The target is a protein from Erysipelotrichales that contains a putative pyridoxamine 5'-phosphate oxidase domain.

Target sequence: MDKIYNIYQINSFLFDAKVIHLSVVENNKAKSCPIEMHMYYDHKLMFAIGTDNPLYQSMKTNPHICLTAYRNDRKWFRYTGKAVFENDPRYSQMMIRRCPTLTRYYNNTTGYQLMMFHLEDSSSYIIDEFNNTFRTTI

The starting design is a 68-residue minibinder: MDKEEKRDVLKNMKILISDIKIDEAALKEELSKQETAGVKKVIKDLKEELATLFKMMPEFTEYFKKKL

Predicted structure:
Amino acid sequence: MDKIYNIYQINSFLFDAKVIHLSVVENNKAKSCPIEMHMYYDHKLMFAIGTDNPLYQSMKTNPHICLTAYRNDRKWFRYTGKAVFENDPRYSQMMIRRCPTLTRYYNNTTGYQLMMFHLEDSSSYIIDEFNNTFRTTI
Amino acid sequence: MDKEEKRDVLKNMKILISDIKIDEAALKEELSKQETAGVKKVIKDLKEELATLFKMMPEFTEYFKKKL
């Protein structure tokens, strides 16, 4: 099938999936954890990780990661590339405006920060339940 | 545009409208503070959100013409 998924379909897919699985390389070994936050904003598809998450340091050491998300219709998303953290604090501020309960975890009292990142040098696919692979425009 | 794609775009429009509402509240706050730099920053965000929304509307106009 020649369908190509656009950014609006991917953004909606990520909302439907709710959970994104982050995979990193640490000391030549795979590690993974769930993350829940993404944002399409300012023409950027971004994801969030807190500085409280141990995999944050793994990503700083080796930025080559994979993100997957599974939806209840048995389709899933795979997004592989080099994580690049956003230096502009506006992006994490916008994420917090969208989800104010994040201030319970990311504040001056806990000392943790919410970090936004995007992928560069990347590839992305939607895969259906029959393992047919579909390209995306991201 | 098929039904699934149209549903996804509508969902993104709702998210974008929510962003616009958030930034409207931020603009009111900056105006009450009389912070010129803050006002300019939020206006820039609102302009980008509106431009994105208008880009999405032509795609839906053809869909609605066919359904109405």
């Amino acid at each position: 099938m020649d369908k190509i998924y656009n950014i609006y379909q991917i953004n909606s897919f990520l909302f439907d999936a709710k959970v994104i699985h982050l995979s990193v390389v640490e000391n030549n070994k795979a590690k993974s954890c769930p993350i829940e936050m993404h944002m399409y904003y300012d023409h950027k598809l971004m994801f969030a990780i807190g500085t409280d998450n141990p995999l944050y340091q793994s990503m700083k050491t080796n930025p080559h990661i994979c993100l997957t998300a599974y939806r209840n219709d048995r389709k899933w998303f795979r997004y592989t590339g080099k994580a690049v953290f956003e230096n502009d604090p506006r992006y994490s501020q916008m994420m917090i405006r969208r989800c104010p309960t994040l201030t319970r975890y990311y504040n001056n009292t806990t000392g943790y920060q919410l970090m936004m990142f995007h992928l560069e040098d990347s590839s992305s696919y939607i895969i259906d339940e029959f393992n047919n692979t579909f390209r995306t425009t991201i | 545009m098929d039904k699934e794609e149209k549903r996804d775009v509508l969902k993104n429009m709702k998210i974008l409208i929510s962003d616009i509402k958030i930034d409207e509240a931020a603009l009111k706050e900056e105006l009450s503070k009389q912070e010129t730099a803050g006002v300019k920053k939020v206006i820039k965000d609102l302009k980008e959100e509106l431009a994105t929304l208008f880009k999405m509307m032509p795609e839906f106009t053809e869909y609605f013409k066919k359904k109405l």

The site on the target includes a helical stretch from Tyr8 to Asp16, the strand residues Tyr40 and Tyr41, and another helical stretch bearing Arg90, Met94, Arg97 and Arg98. All structures and binding outcomes here are computed, not measured. The starting design has no reliable placement on the target. Each variant is made from the best design so far, and its mutations carry forward only if it improves on that design.

E4D/D8H/I15N, in the binder's first helix, makes predicted binding weaker. Neither the start nor the variant docks convincingly, so contacts cannot explain the difference.

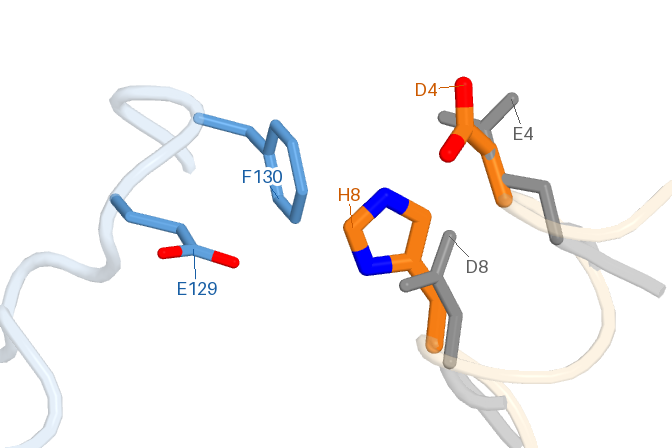
D8H and E4D near target Glu129 and Phe130, with the old binder laid onto the new pose, old side chains gray, new ones orange and target residues blue. In every panel, a dashed line is a polar contact in that particular model; the text counts only contacts that most of the models share.

E5A, in the same helix, has a negative predicted effect. It replaces an acid with a methyl group, but the pose remains uncertain and offers no explanation.

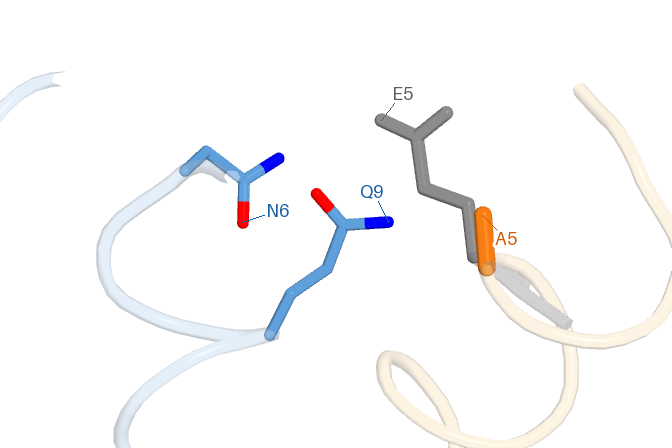
E5A with target Asn6 and Gln9.

With V42K, in the second helix, computed binding goes up sharply, and this becomes the best design so far. The binder now takes a well-defined pose. Its new lysine lies near the like-charged target Arg97, so the local contact does not account for the gain.

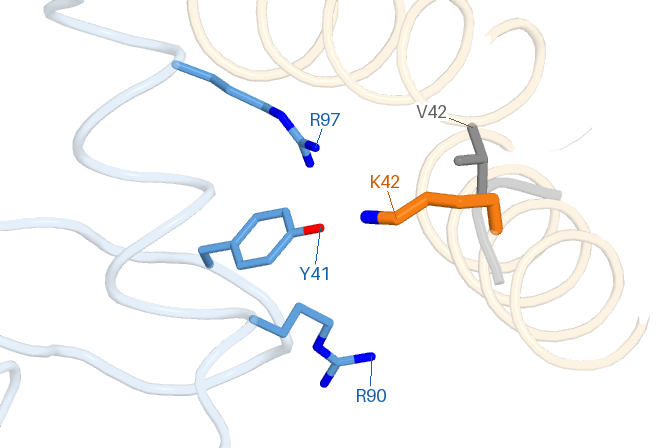
V42K with target Tyr41, Arg90 and Arg97.

D8Y/N12D/E48R makes the modelled interaction much weaker. Beforehand, binder Asp8 rests against target Gln9 and hydrogen-bonds to target Ser12, while binder Asn12 bonds to the target's Asn11 and Tyr8 backbone. Binder Glu48 only grazes target His43. The variant has no dependable pose, perhaps because that polar network is disturbed, though no single mutation can be blamed.

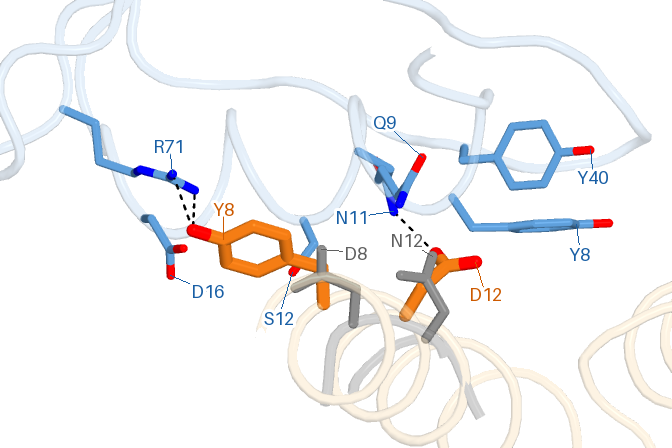
D8Y and N12D among target residues including Tyr8, Gln9, Asn11 and Ser12.

N12S alone has a large negative predicted effect. The serine still lies against target Tyr8 and bonds to its backbone, but the bond to target Asn11 is gone. Farther away, binder Asp45 loses a salt bridge with target Arg90, so the cost may not be purely local.

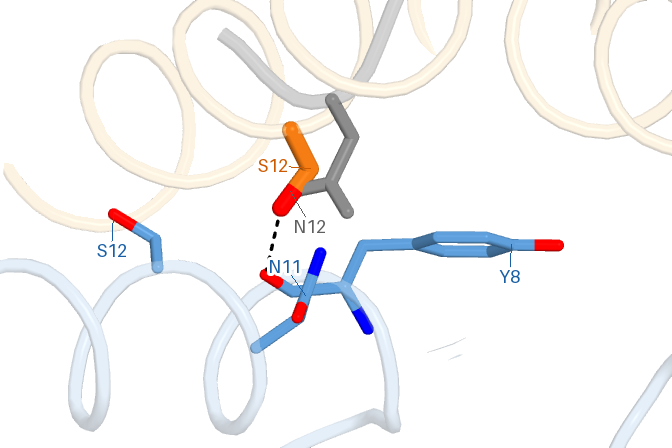
N12S with target Tyr8, Asn11 and Ser12.

G38D makes predicted binding stronger and joins V42K in the best design so far. Glycine at this second-helix position has no consistent contact, whereas aspartate meets target Arg90 and forms a salt bridge. That pairing plausibly helps, although other contacts change too: binder Asp19 trades its contact with target Met94 for one with target Arg98.

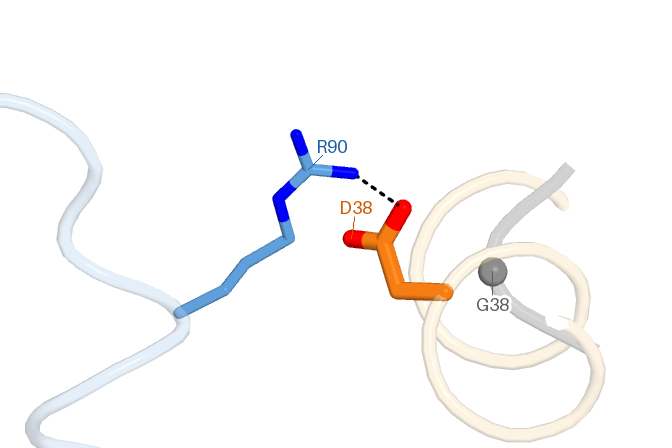
G38D beside target Arg90, with the old binder laid onto the new pose.

With K11Y, computed binding goes down steeply. This first-helix lysine lies against target Phe15 and pairs with target Asp16. Tyrosine cannot supply the positive charge, which may be why the variant no longer docks reliably.

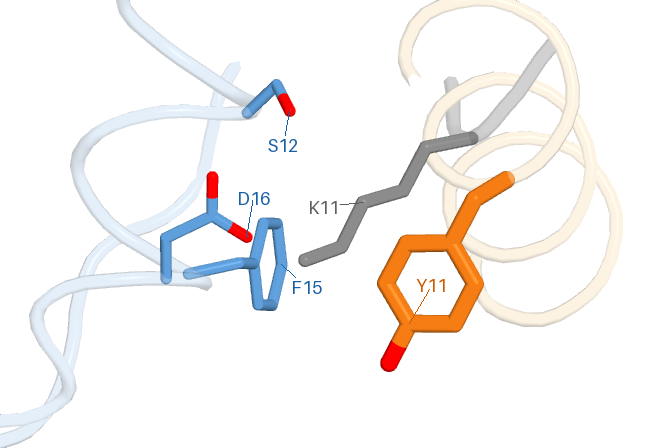
K11Y laid onto the earlier design's pose, with target Ser12, Phe15 and Asp16.

N12S, now on the design carrying G38D, leaves predicted binding much weaker. The pose shifts, and the serine bonds to the target backbone at Tyr8 and Ser12 but touches target Asn11 without a hydrogen bond. The salt bridge from binder Asp2 to target Lys3 also goes, and the new contacts apparently do not compensate.

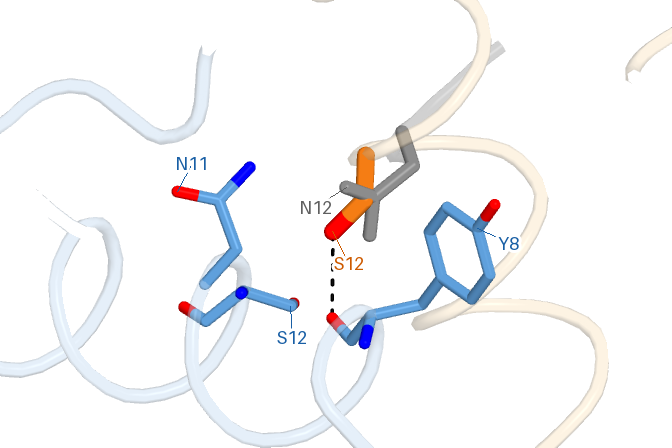
N12S beside target Tyr8, Asn11 and Ser12.

The predicted effect of D23H/E49V/L53Q is strongly negative. In the parent, binder Asp23 forms a salt bridge with target Arg97, and binder Glu49 and Leu53 sit against target Tyr8, the glutamate adding a hydrogen bond. The variant removes both acids and the hydrophobic leucine and has no settled pose, so the separate costs are unclear.

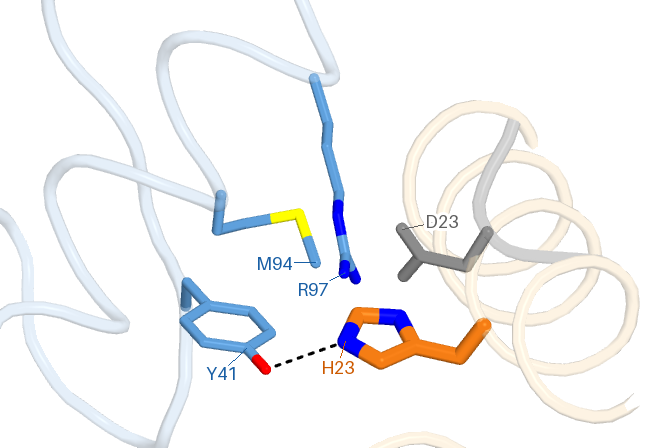
D23H with target Tyr41, Met94 and Arg97.

L53Q by itself makes the modelled interaction much weaker. Glutamine still touches target Tyr8, but its polar amide is probably a poorer partner for the ring than leucine's hydrocarbon. Binder Lys11 also loses contact with target Phe15.

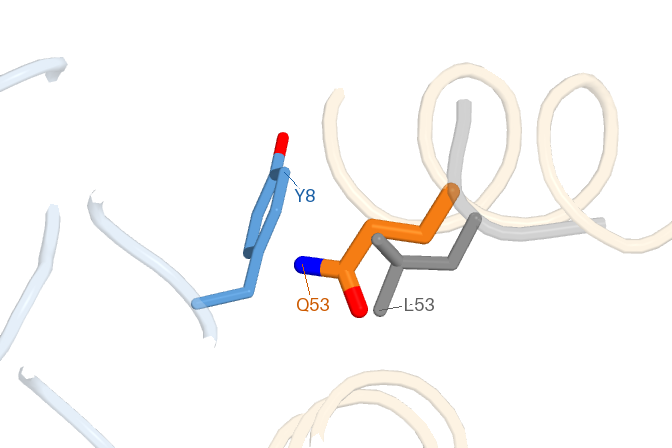
L53Q beside target Tyr8.

A26E sends computed binding far down. The first-helix alanine only brushes target Arg97, and an acid might seem a natural partner for it. Yet the variant cannot be placed with confidence, and the contacts do not say why.

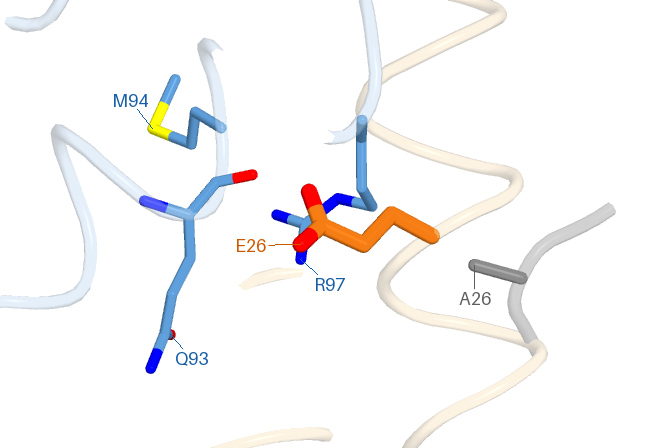
A26E laid onto the earlier design's pose, with target Gln93, Met94 and Arg97.

With E49K, predicted binding is much weaker. The glutamate hydrogen-bonds to target Tyr8, while the lysine variant has no clear pose. Reversing the charge may both break that bond and clash with the site's arginines.

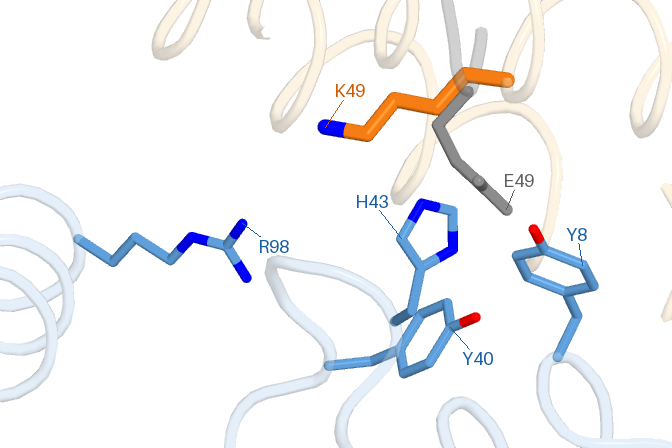
E49K with target Tyr8, Tyr40, His43 and Arg98.

D45S has a negative predicted effect. The second-helix aspartate rests on target Tyr41 and hydrogen-bonds to it, whereas serine bonds to target His43 in a shifted pose. Binder Glu5 loses its contacts with target Asn6 and Gln9, suggesting that the change affects how the whole binder sits.

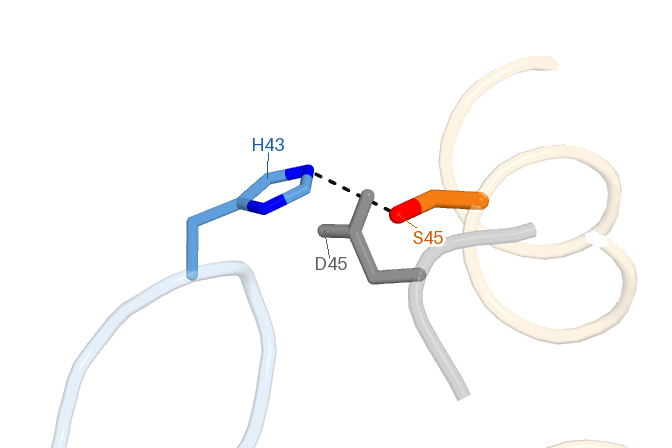
D45S beside target His43, with the old binder laid onto the new pose.

The modelled interaction gets much weaker with E49Q. Glutamine stays against target Tyr8 but loses the hydrogen bond, and the pose moves. Since the two side chains are close in size, this result and E49K suggest that the carboxylate itself matters.

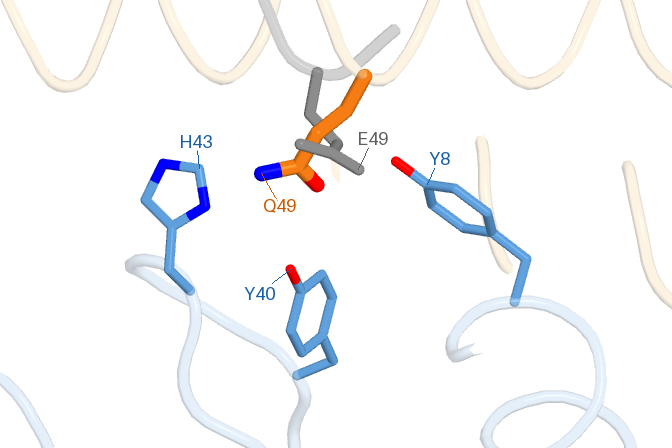
E49Q with target Tyr8, Tyr40 and His43.

For D8L, the predicted effect is large and negative. Leucine keeps the contacts with target Gln9 and Ser12 and removes a like charge near target Asp16, but it can bond to that serine only through its backbone. Binder Asp23 also loses its salt bridge with target Arg97. A polar side chain seems to suit this spot better.

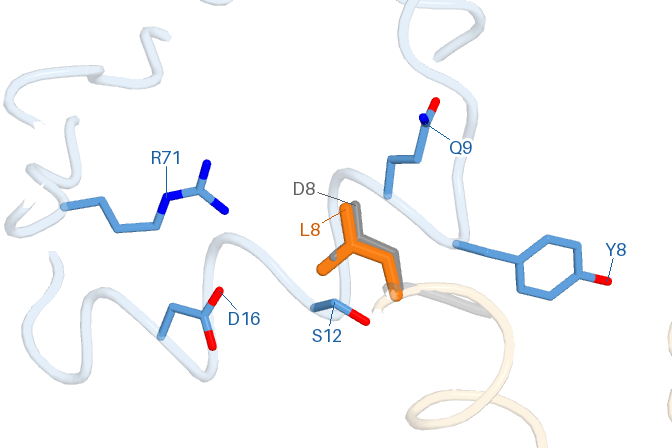
D8L with target Tyr8, Gln9, Ser12, Asp16 and Arg71.

With N12S/D19F/D45Q, computed binding goes down a long way. Here the serine keeps the asparagine's contacts. Binder Phe19 lies against target Phe15 and Arg98 but gives up the salt bridge to that arginine, and binder Gln45 leaves target Tyr41 and merely skims target Asp42. Losing the acids is a plausible cause, though the mutations are not separated.

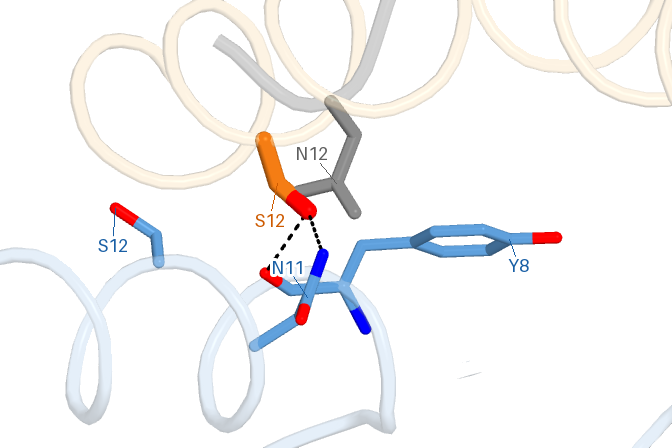
N12S near target Tyr8, Asn11 and Ser12.

N12S/A26E/P58A makes predicted binding stronger, and all three mutations enter the best design so far. In a shifted pose, binder Ser12 bonds to the target backbone at Tyr8 and Ser12, without the old bond to target Asn11, and binder Glu26 rests against target Arg97. New salt bridges link binder Asp8 to target Arg71 and binder Asp23 to target Arg98, while binder Asp38 comes off target Arg90.

Binder position 58 has no lasting contact before or after, though replacing proline could make the second helix more regular. N12S and A26E each weaken predicted binding alone on the same parent, and P58A is not tested alone, so the gain can be assigned only to the combination.

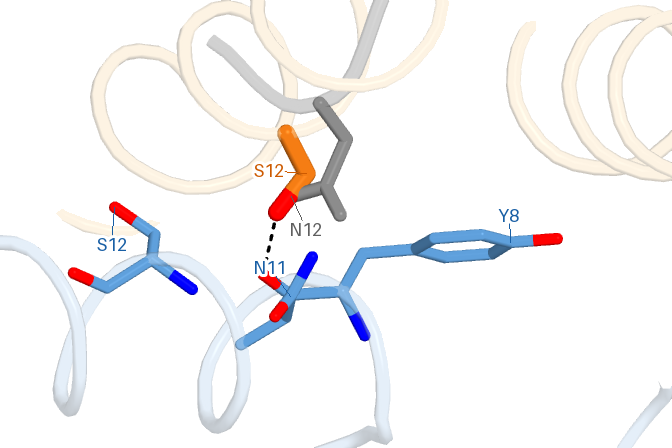
N12S alongside target Tyr8, Asn11 and Ser12.

E5S/D19N/E48F makes the modelled interaction far weaker. In the parent, binder Glu5 touches target Gln9, and binder Asp19 and Glu48 form salt bridges with target Arg98 and Arg90, respectively. The variant has no trustworthy pose, possibly because those charge pairs are removed together.

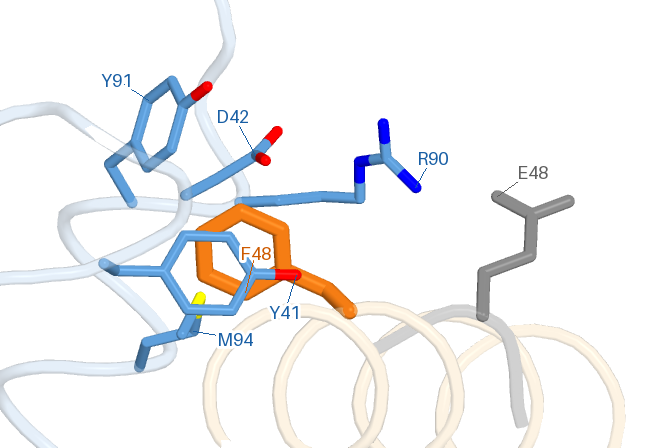
E48F laid onto the earlier design's pose, with target Tyr41, Asp42, Arg90, Tyr91 and Met94.

The best design overall carries N12S/A26E/G38D/V42K/P58A, with a confidently modelled interface and much stronger predicted binding than the start.

Final sequence: MDKEEKRDVLKSMKILISDIKIDEAELKEELSKQETADVKKKIKDLKEELATLFKMMAEFTEYFKKKL

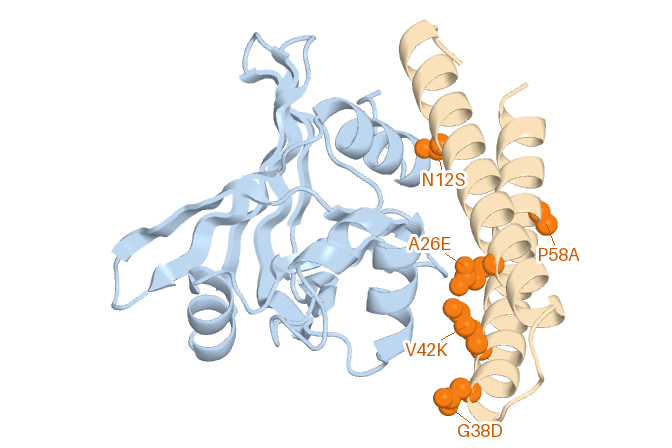
The final complex, with the target pale blue, the binder pale orange and side chains that differ from the start as orange spheres.

The predictions favor a binder that presents acids to the target's Arg90, Arg97 and Arg98. In the final pose, binder Asp19, Asp23, Asp45, Glu48 and Glu49 supply those salt bridges. Single mutations support the acids at 45 and especially 49, although they are tested in an earlier pose with different partners. Near the start of the binder, Asp2, Glu4 and Asp8 pair with other basic target residues, Asp8 also hydrogen-bonds to target Ser12, and binder Arg7 and Lys11 offer positive charge to target Asp16.

Hydrophobic and aromatic side chains cover the target's rings: binder Ile15 meets target Phe15, binder Leu53 and Met56 meet target Tyr41, and binder Phe60 and Tyr63 meet target Tyr8. Binder Lys42 and Asp38 each improve predicted binding when introduced, though neither is among the final contacts.

On the binder, the predictions disfavor neutralizing or reversing Glu49, and putting leucine at 8, tyrosine at 11, serine at 45 or glutamine at 53. They favor Ser12 and Glu26 only in the variant that has both along with Ala58.